# Point mutations in a nanobody against an archaeal gelsolin-like protein

The target is a gelsolin-like domain-containing protein from a Candidatus Helarchaeota archaeon, possibly a single domain of it. The site spans a helical face, a loop and neighbouring strands, and mixes hydrophobic with charged side chains.

Target sequence: MSEPKIYHVIKGKLVEIKSAIFANGDSYVVEDPNRKILWIWIGSKSTVDEKFAAAEITQSELIKEHREFEIKSIEEGNEPNEFLDLFGESIKFVEGDVHSLLKHRENK

Starting nanobody (VHH): QVKLEESGGGLVQAGGSLRLSCAASGSTDGIARMGWFRQAPGKEREFVADITMKDNDTYYADSVKGRFTIYRDNYKNTVYLQMNSLKPEDTAVYYCNAFSLPDVTEYWGQGTQVTVSS

Backbone model:
């Protein structure tokens, strides 16, 4: 019984969040334990530096406990069905970034 | 743009050994890890082993631990998988895999067949 975990990438750190709300200015990492995939979701307005930071922290921090996992990146708008199926109808894609959303996110 | 080319597969009797090689070419400076997955007919692809490029940290699936050794040449972008004490259950297509940080991309080779006869 392994539920997915969602991490918001904030200033090179992973912050676990409970709701699948993905802002287009940010990047997120999702653990998919049933498929053994670490998904790196990259918002359409994130920078190259932000993409690199998300990949680096995934490789350096999460892979320690997930060495058997594949790492797959997703550009916003090109989400595979396997990724979307993790959250069903609860997934939401929003405009913004960590600065505009972090302090006003609703509870799960 | 990374290209991975596997070699070293073949037919071997149970108990035998093979060494797989994977050569990376192209934009290889940003590769963070390289490793091997395998896929037997009718089964899902599974992890075998990997090695990190920065510190040569290795990790193995439980099914191969103690029998397989992954290593690389410090001067080459080539990773090797030494497979000892091979079993029929090791029969699969072995795929080289690399993860590249700058382009946030996972690269795969075309695979090399390993067949272990009983």
């Amino acid at each position: 019984m392994s539920e997915p975990k969602i991490y918001h990438v904030i200033k090179g750190k992973l912050v676990e969040i409970k709701s699948a709300i993905f802002a287009n200015g940010d990047s997120y990492v999702v653990e998919d334990p049933n498929r053994k995939i670490l998904w790196i979701w990259i918002g359409s307005k994130s920078t190259v530096d932000e993409k690199f930071a998300a990949a680096e922290i995934t490789q350096s921090e999460l892979i320690k406990e997930h060495r058997e996992f594949e790492i797959k990146s997703i550009e916003e708008g090109n989400e595979p069905n396997e990724f979307l199926d993790l959250f069903g109808e609860s997934i939401k894609f929003v405009e913004g970034d960590v600065h505009s959303l972090l302090k006003h996110r609703e509870n799960k | 743009q990374v290209k991975l080319e596997e070699s070293g597969g073949g037919l071997v009797q149970a108990g035998g050994s093979l060494r797989l090689s994977c050569a990376a070419s192209g934009s290889t400076d940003g590769i963070a890890r390289m490793g091997w997955f395998r896929q037997a007919p009718g089964k899902e692809r599974e992890f075998v082993a990997d090695i990190t490029m920065k510190d040569n940290d290795t990790y193995y699936a439980d099914s191969v631990k103690g029998r397989f050794t992954i290593y690389r040449d410090n001067y080459k972008n080539t990773v090797y998988l030494q497979m000892n004490s091979l079993k029929p259950e090791d029969t699969a297509v072995y795929y080289c895999n690399a993860f590249s940080l700058p382009d946030v991309t996972e690269y795969w080779g075309q695979g090399t067949q390993v067949t272990v006869s009983s």

Residues are numbered sequentially along each chain rather than by an antibody scheme. All structures and binding outcomes here are computed, not measured. Each variant is compared with the current lead, initially the starting nanobody.

## 1. F99Y

In the binder's CDR3, F99 rests against target A55 and I71. With tyrosine here, predicted binding is weaker, and no reliable pose emerges. The added hydroxyl may be costly to bury among nonpolar side chains.

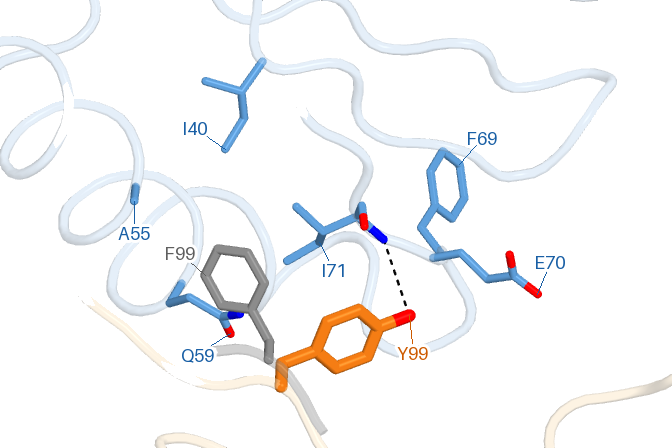
F99Y near target A55 and I71, with the old side chain gray, the new one orange and target residues blue. These views use one predicted model apiece and draw its polar contacts as dashes; only those that persist from model to model count as bonds in the text.

## 2. R33Y

R33, in CDR1, contacts target I63 and hydrogen-bonds to the backbone of target F69. The tyrosine variant is predicted to bind more weakly. Its placement is uncertain, but a rigid ring probably cannot reproduce arginine's flexible reach.

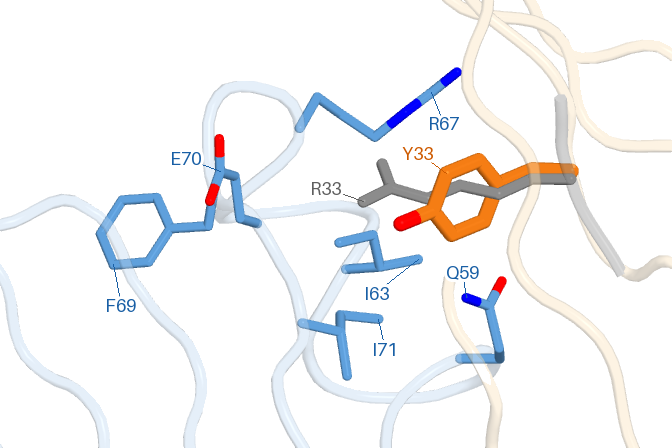
R33Y beside target I63 and F69.

## 3. R33S

Serine replaces the same arginine, which meets target I63 and F69. This variant is expected to be a weaker binder. The complex is poorly defined, and serine is plausibly too short to reach either partner.

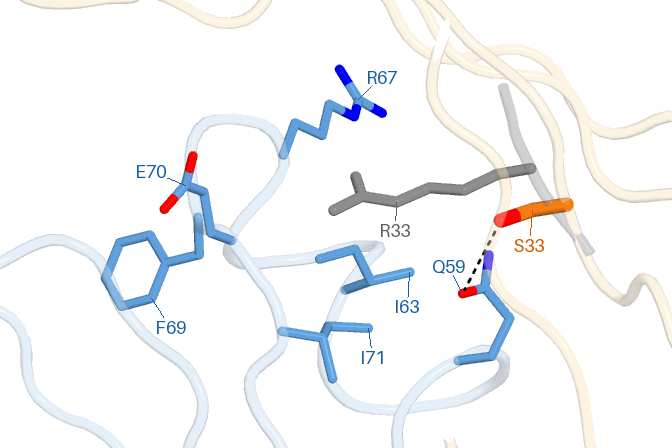
R33S with target Q59, I63 and F69.

## 4. R33Q

Glutamine puts a neutral amide where R33 touches target I63 and the F69 backbone. Predicted binding is weaker, with no dependable geometry. Polarity alone seems insufficient, suggesting that arginine's length or charge matters.

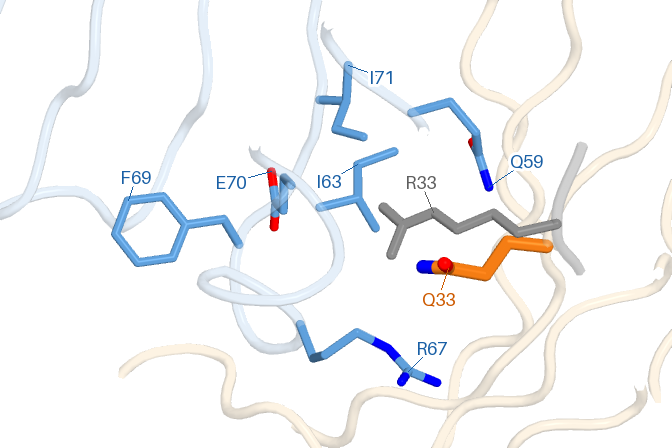
R33Q near target I63, R67 and F69.

## 5. D57L

D57, in CDR2, holds target R67 through a salt bridge and a hydrogen bond from its own backbone. With leucine, the nanobody is predicted to bind more weakly. The new contacts are unresolved, although leucine necessarily forfeits the charge pairing, a likely cost.

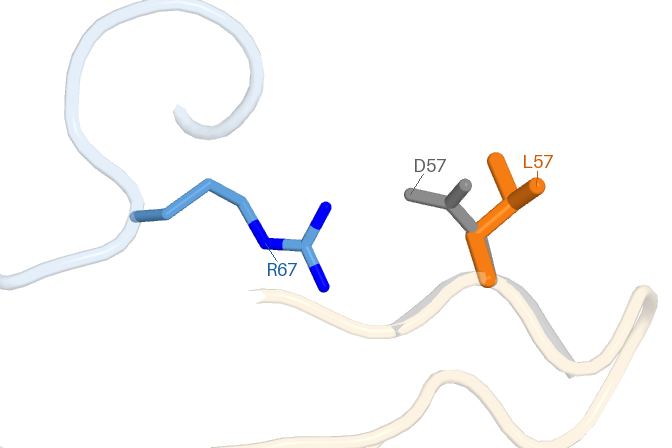
D57L overlaid on the current lead's pose, beside target R67.

## 6. Y59E

The binder's Y59, in CDR2, lies against target R67 and E68. Substituting glutamate is expected to give a weaker binder. No trustworthy pose results; the mutation may both remove useful aromatic surface and repel target E68.

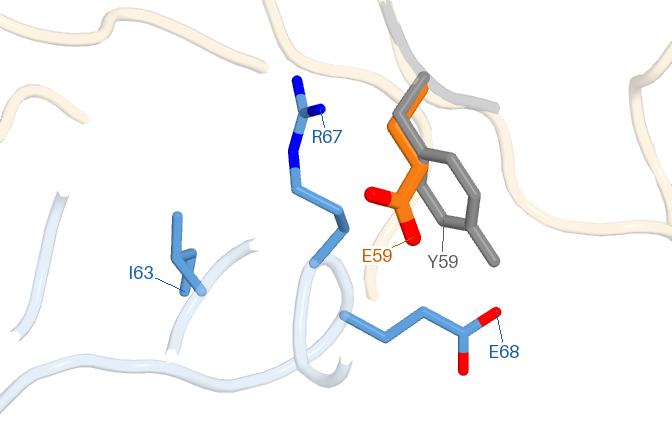
Y59E superimposed on the current lead's pose, with target I63, R67 and E68.

## 7. D50Y

Tyrosine replaces D50, a CDR2 residue salt-bridged to target R67. Predicted binding is weaker, and the nanobody cannot be placed with confidence. Exchanging a compact counter-charge for a bulky ring is the probable cause.

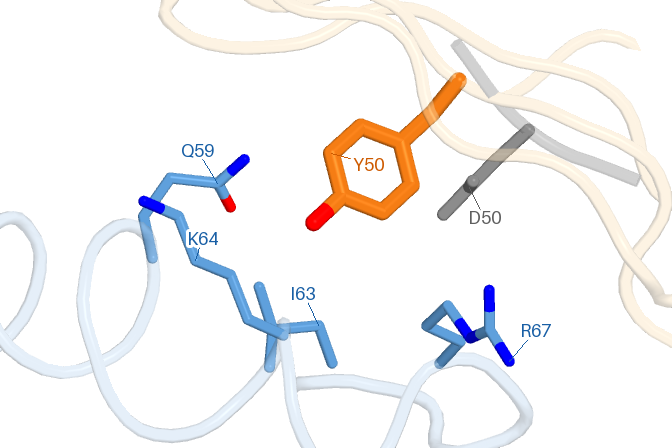
D50Y near target I63 and R67.

## 8. P102F

P102, in CDR3, only grazes target F52. The phenylalanine variant is predicted to bind far more tightly and becomes the current lead. Its ring packs against target F52, and binder V104 gains contact with target I42. Binder R33 trades its hydrogen bond to target F69 for one to Q59, while binder R45 is no longer close to the like-charged target K72. Aromatic packing probably drives the gain, though removing proline may also let the loop resettle.

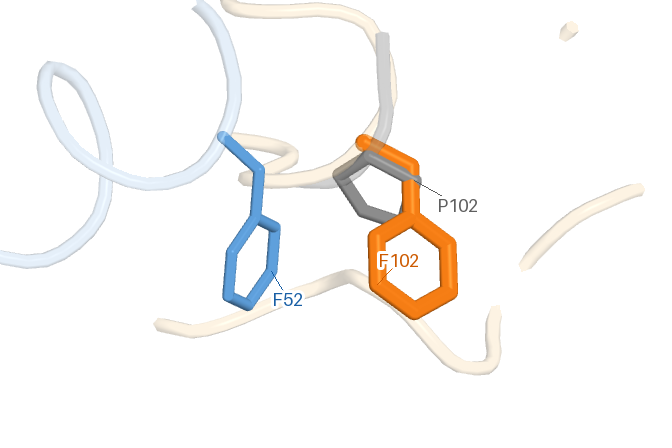
P102F beside target F52.

## 9. L101R

Arginine replaces L101, which covers target F52, A55 and E56 from CDR3. Predicted binding is essentially unchanged, so leucine stays. R101 forms a salt bridge with target E56, but binder F102 loses target F52 and binder R33 loses target Q59. These changes may cancel out.

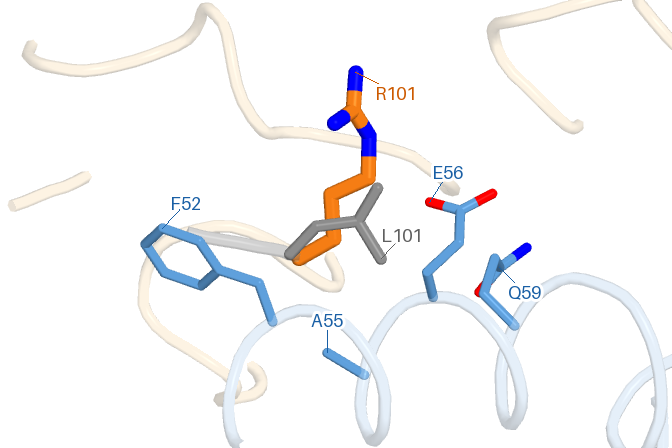
L101R with target F52, A55 and E56.

## 10. R33Y

In the current lead, R33 hydrogen-bonds to target Q59 and lies against both Q59 and I63. With tyrosine in this background, the nanobody is predicted to bind far more weakly. No credible pose is found, suggesting that F102 cannot compensate for losing arginine's reach and hydrogen bonding.

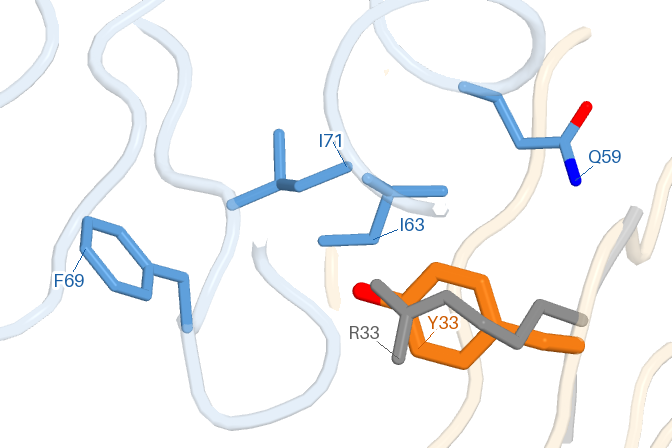
R33Y in the P102F background, near target Q59 and I63.

## 11. R33D

Aspartate reverses the charge where R33 meets target Q59 and I63. The variant is expected to be a weaker binder. D33 only brushes target Q59; elsewhere, binder F47 gains target R67 and binder E106 parts from target E70. Losing the long, cationic side chain again seems responsible.

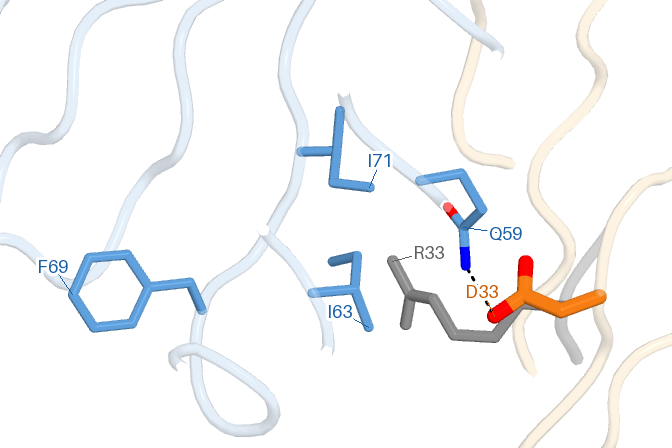
R33D beside target Q59 and I63.

## 12. D50W

Tryptophan takes the place of D50, a salt-bridge partner of target R67. Predicted binding is weaker. W50 contacts target I63 and hydrogen-bonds to the R67 backbone, but the salt bridge disappears, as does binder R33's bond to target Q59. As with tyrosine, an aromatic ring appears a poor exchange for the charge.

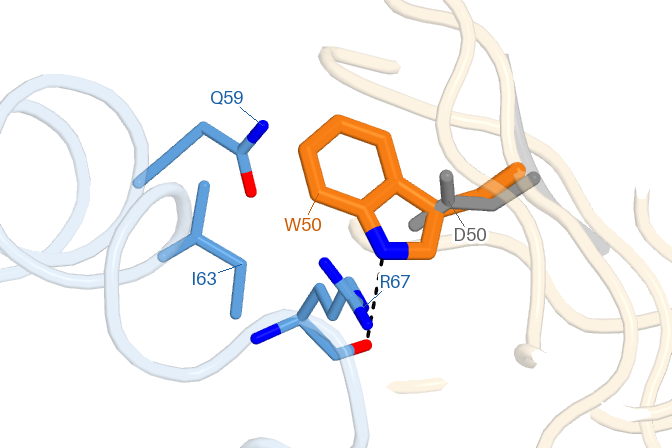
D50W with target Q59, I63 and R67.

## 13. L101W

L101, lying on target F52, A55 and E56, becomes tryptophan. This variant is predicted to bind more weakly. W101 retains target F52 and A55 and hydrogen-bonds to Q59, while binder R33 and F99 both lose contact with that glutamine. R33 instead bonds to the target backbone at R67 and F69. The rigid indole may crowd its neighbours more than leucine or flexible arginine does.

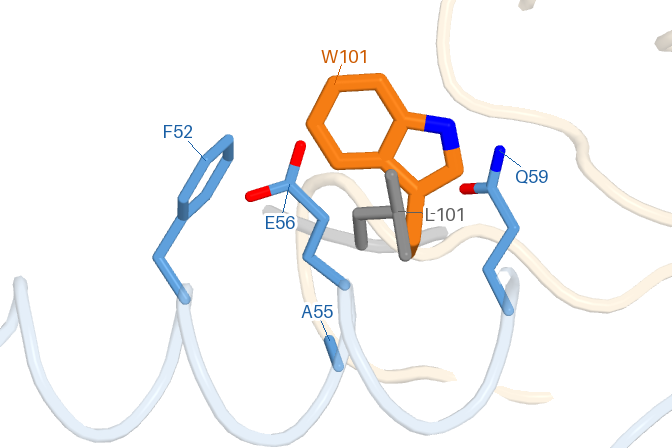
L101W near target F52, A55 and Q59.

## 14. E106T

E106, in CDR3, touches target E70 and I71 and hydrogen-bonds to the I71 backbone, bringing two acids close together. With threonine, predicted binding is stronger, and the mutation joins P102F in the current lead. T106 keeps the hydrogen bond but not the packing, so relief of charge repulsion is the likely benefit.

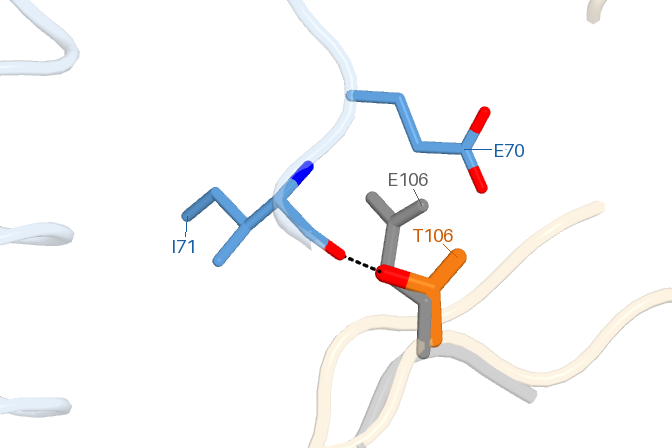
E106T beside target E70 and I71.

## 15. V104A

V104, also in CDR3, contacts target I40, I42, A55 and S73, and its backbone hydrogen-bonds to that serine. The alanine variant is expected to be a stronger binder and is carried forward. A104 touches target K51 and pairs backbone to backbone with S73. Binder F37 and F47 gain target E68 and R67 respectively, and binder E44 forms a salt bridge with target K36. Meanwhile, binder A32 loses its packing on target Q59, and binder D57 its bonds to target R67. A smaller side chain may let the nanobody reseat, but these mixed changes offer no clear explanation.

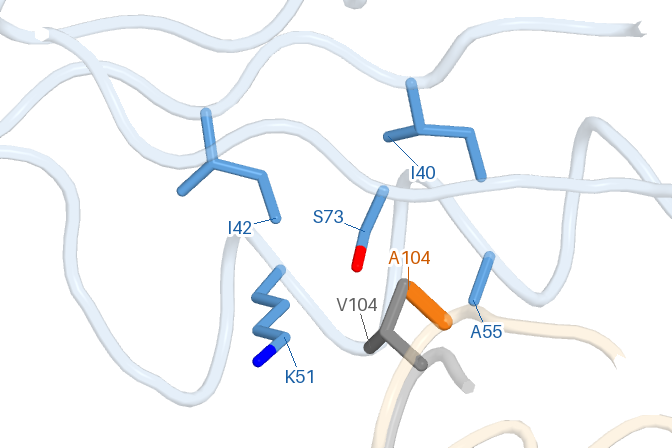
V104A among target I40, I42, K51, A55 and S73.

## 16. A32G

Glycine replaces A32, a CDR1 residue now in marginal contact with target Q59. Predicted binding is about the same, and the current lead stands. G32 is similarly peripheral, although binder R33 loses its hydrogen bond to target Q59. The methyl group seems to contribute little here.

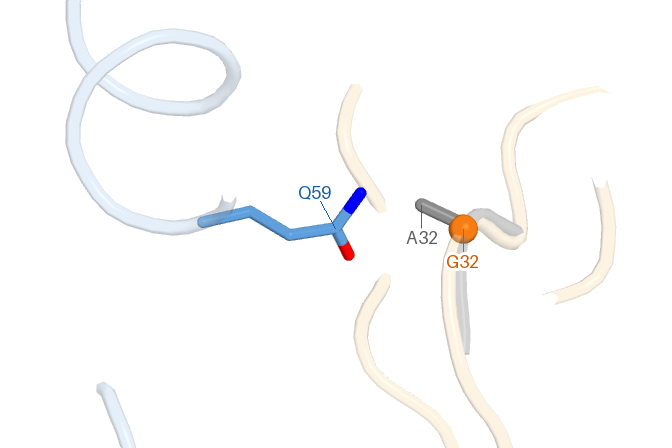
A32G beside target Q59.

## 17. T52L

The binder's T52, in CDR2, scarcely reaches target Q59. With leucine, the nanobody is predicted to bind more tightly and becomes the current lead. L52 nestles against target I63, K64 and R67. Binder A32 engages target Q59, binder R33 shifts from that residue to the target R67 backbone, and binder F37 loses target E68. Leucine probably helps by covering the isoleucine and the aliphatic stems of the two basic residues.

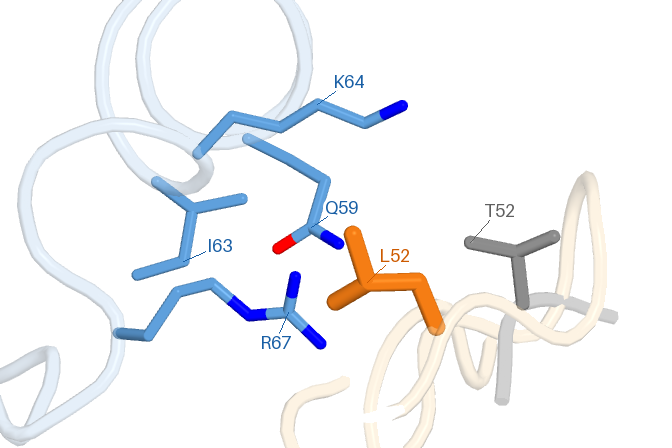
T52L with target Q59, I63, K64 and R67.

## The final design and what the target favors

The best design overall, T52L/P102F/V104A/E106T, is predicted to bind far more tightly than the starting nanobody, with a confidently modelled interface.

Final sequence: QVKLEESGGGLVQAGGSLRLSCAASGSTDGIARMGWFRQAPGKEREFVADILMKDNDTYYADSVKGRFTIYRDNYKNTVYLQMNSLKPEDTAVYYCNAFSLFDATTYWGQGTQVTVSS

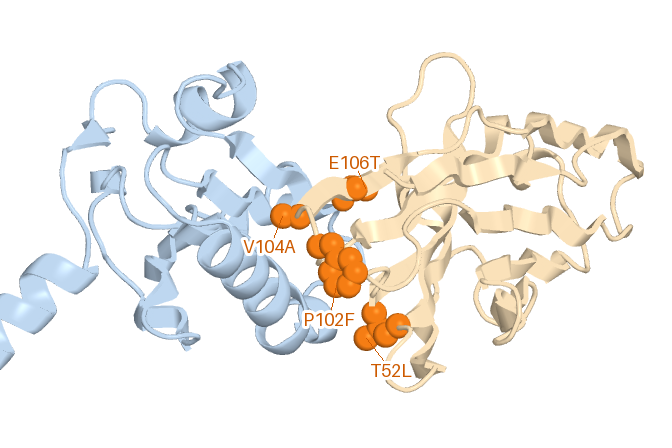
The final complex, with the target pale blue, the binder pale orange and the mutated side chains as orange spheres.

Along the target helix, the predictions favor hydrophobic binder residues: F99 and L101 around target A55, F102 on target F52, and L52 on target I63. Around the target's basic residues they favor compact acids. In the final model, binder D50 and D57 both pair with target R67, and binder D55 with target K64, while binder Y59 lays an aromatic face over target R67 and E68. Binder position 33 prefers arginine, which reaches the target loop's backbone, to every replacement tried.

Along the target strand, the predictions favor a small residue at binder position 104 and a neutral, polar one at 106, hydrogen-bonded to target S73 and I71 respectively. They disfavor acids facing target E68 or E70, loss of the charges that meet target R67, a hydroxyl on binder F99, and tryptophan at binder position 101.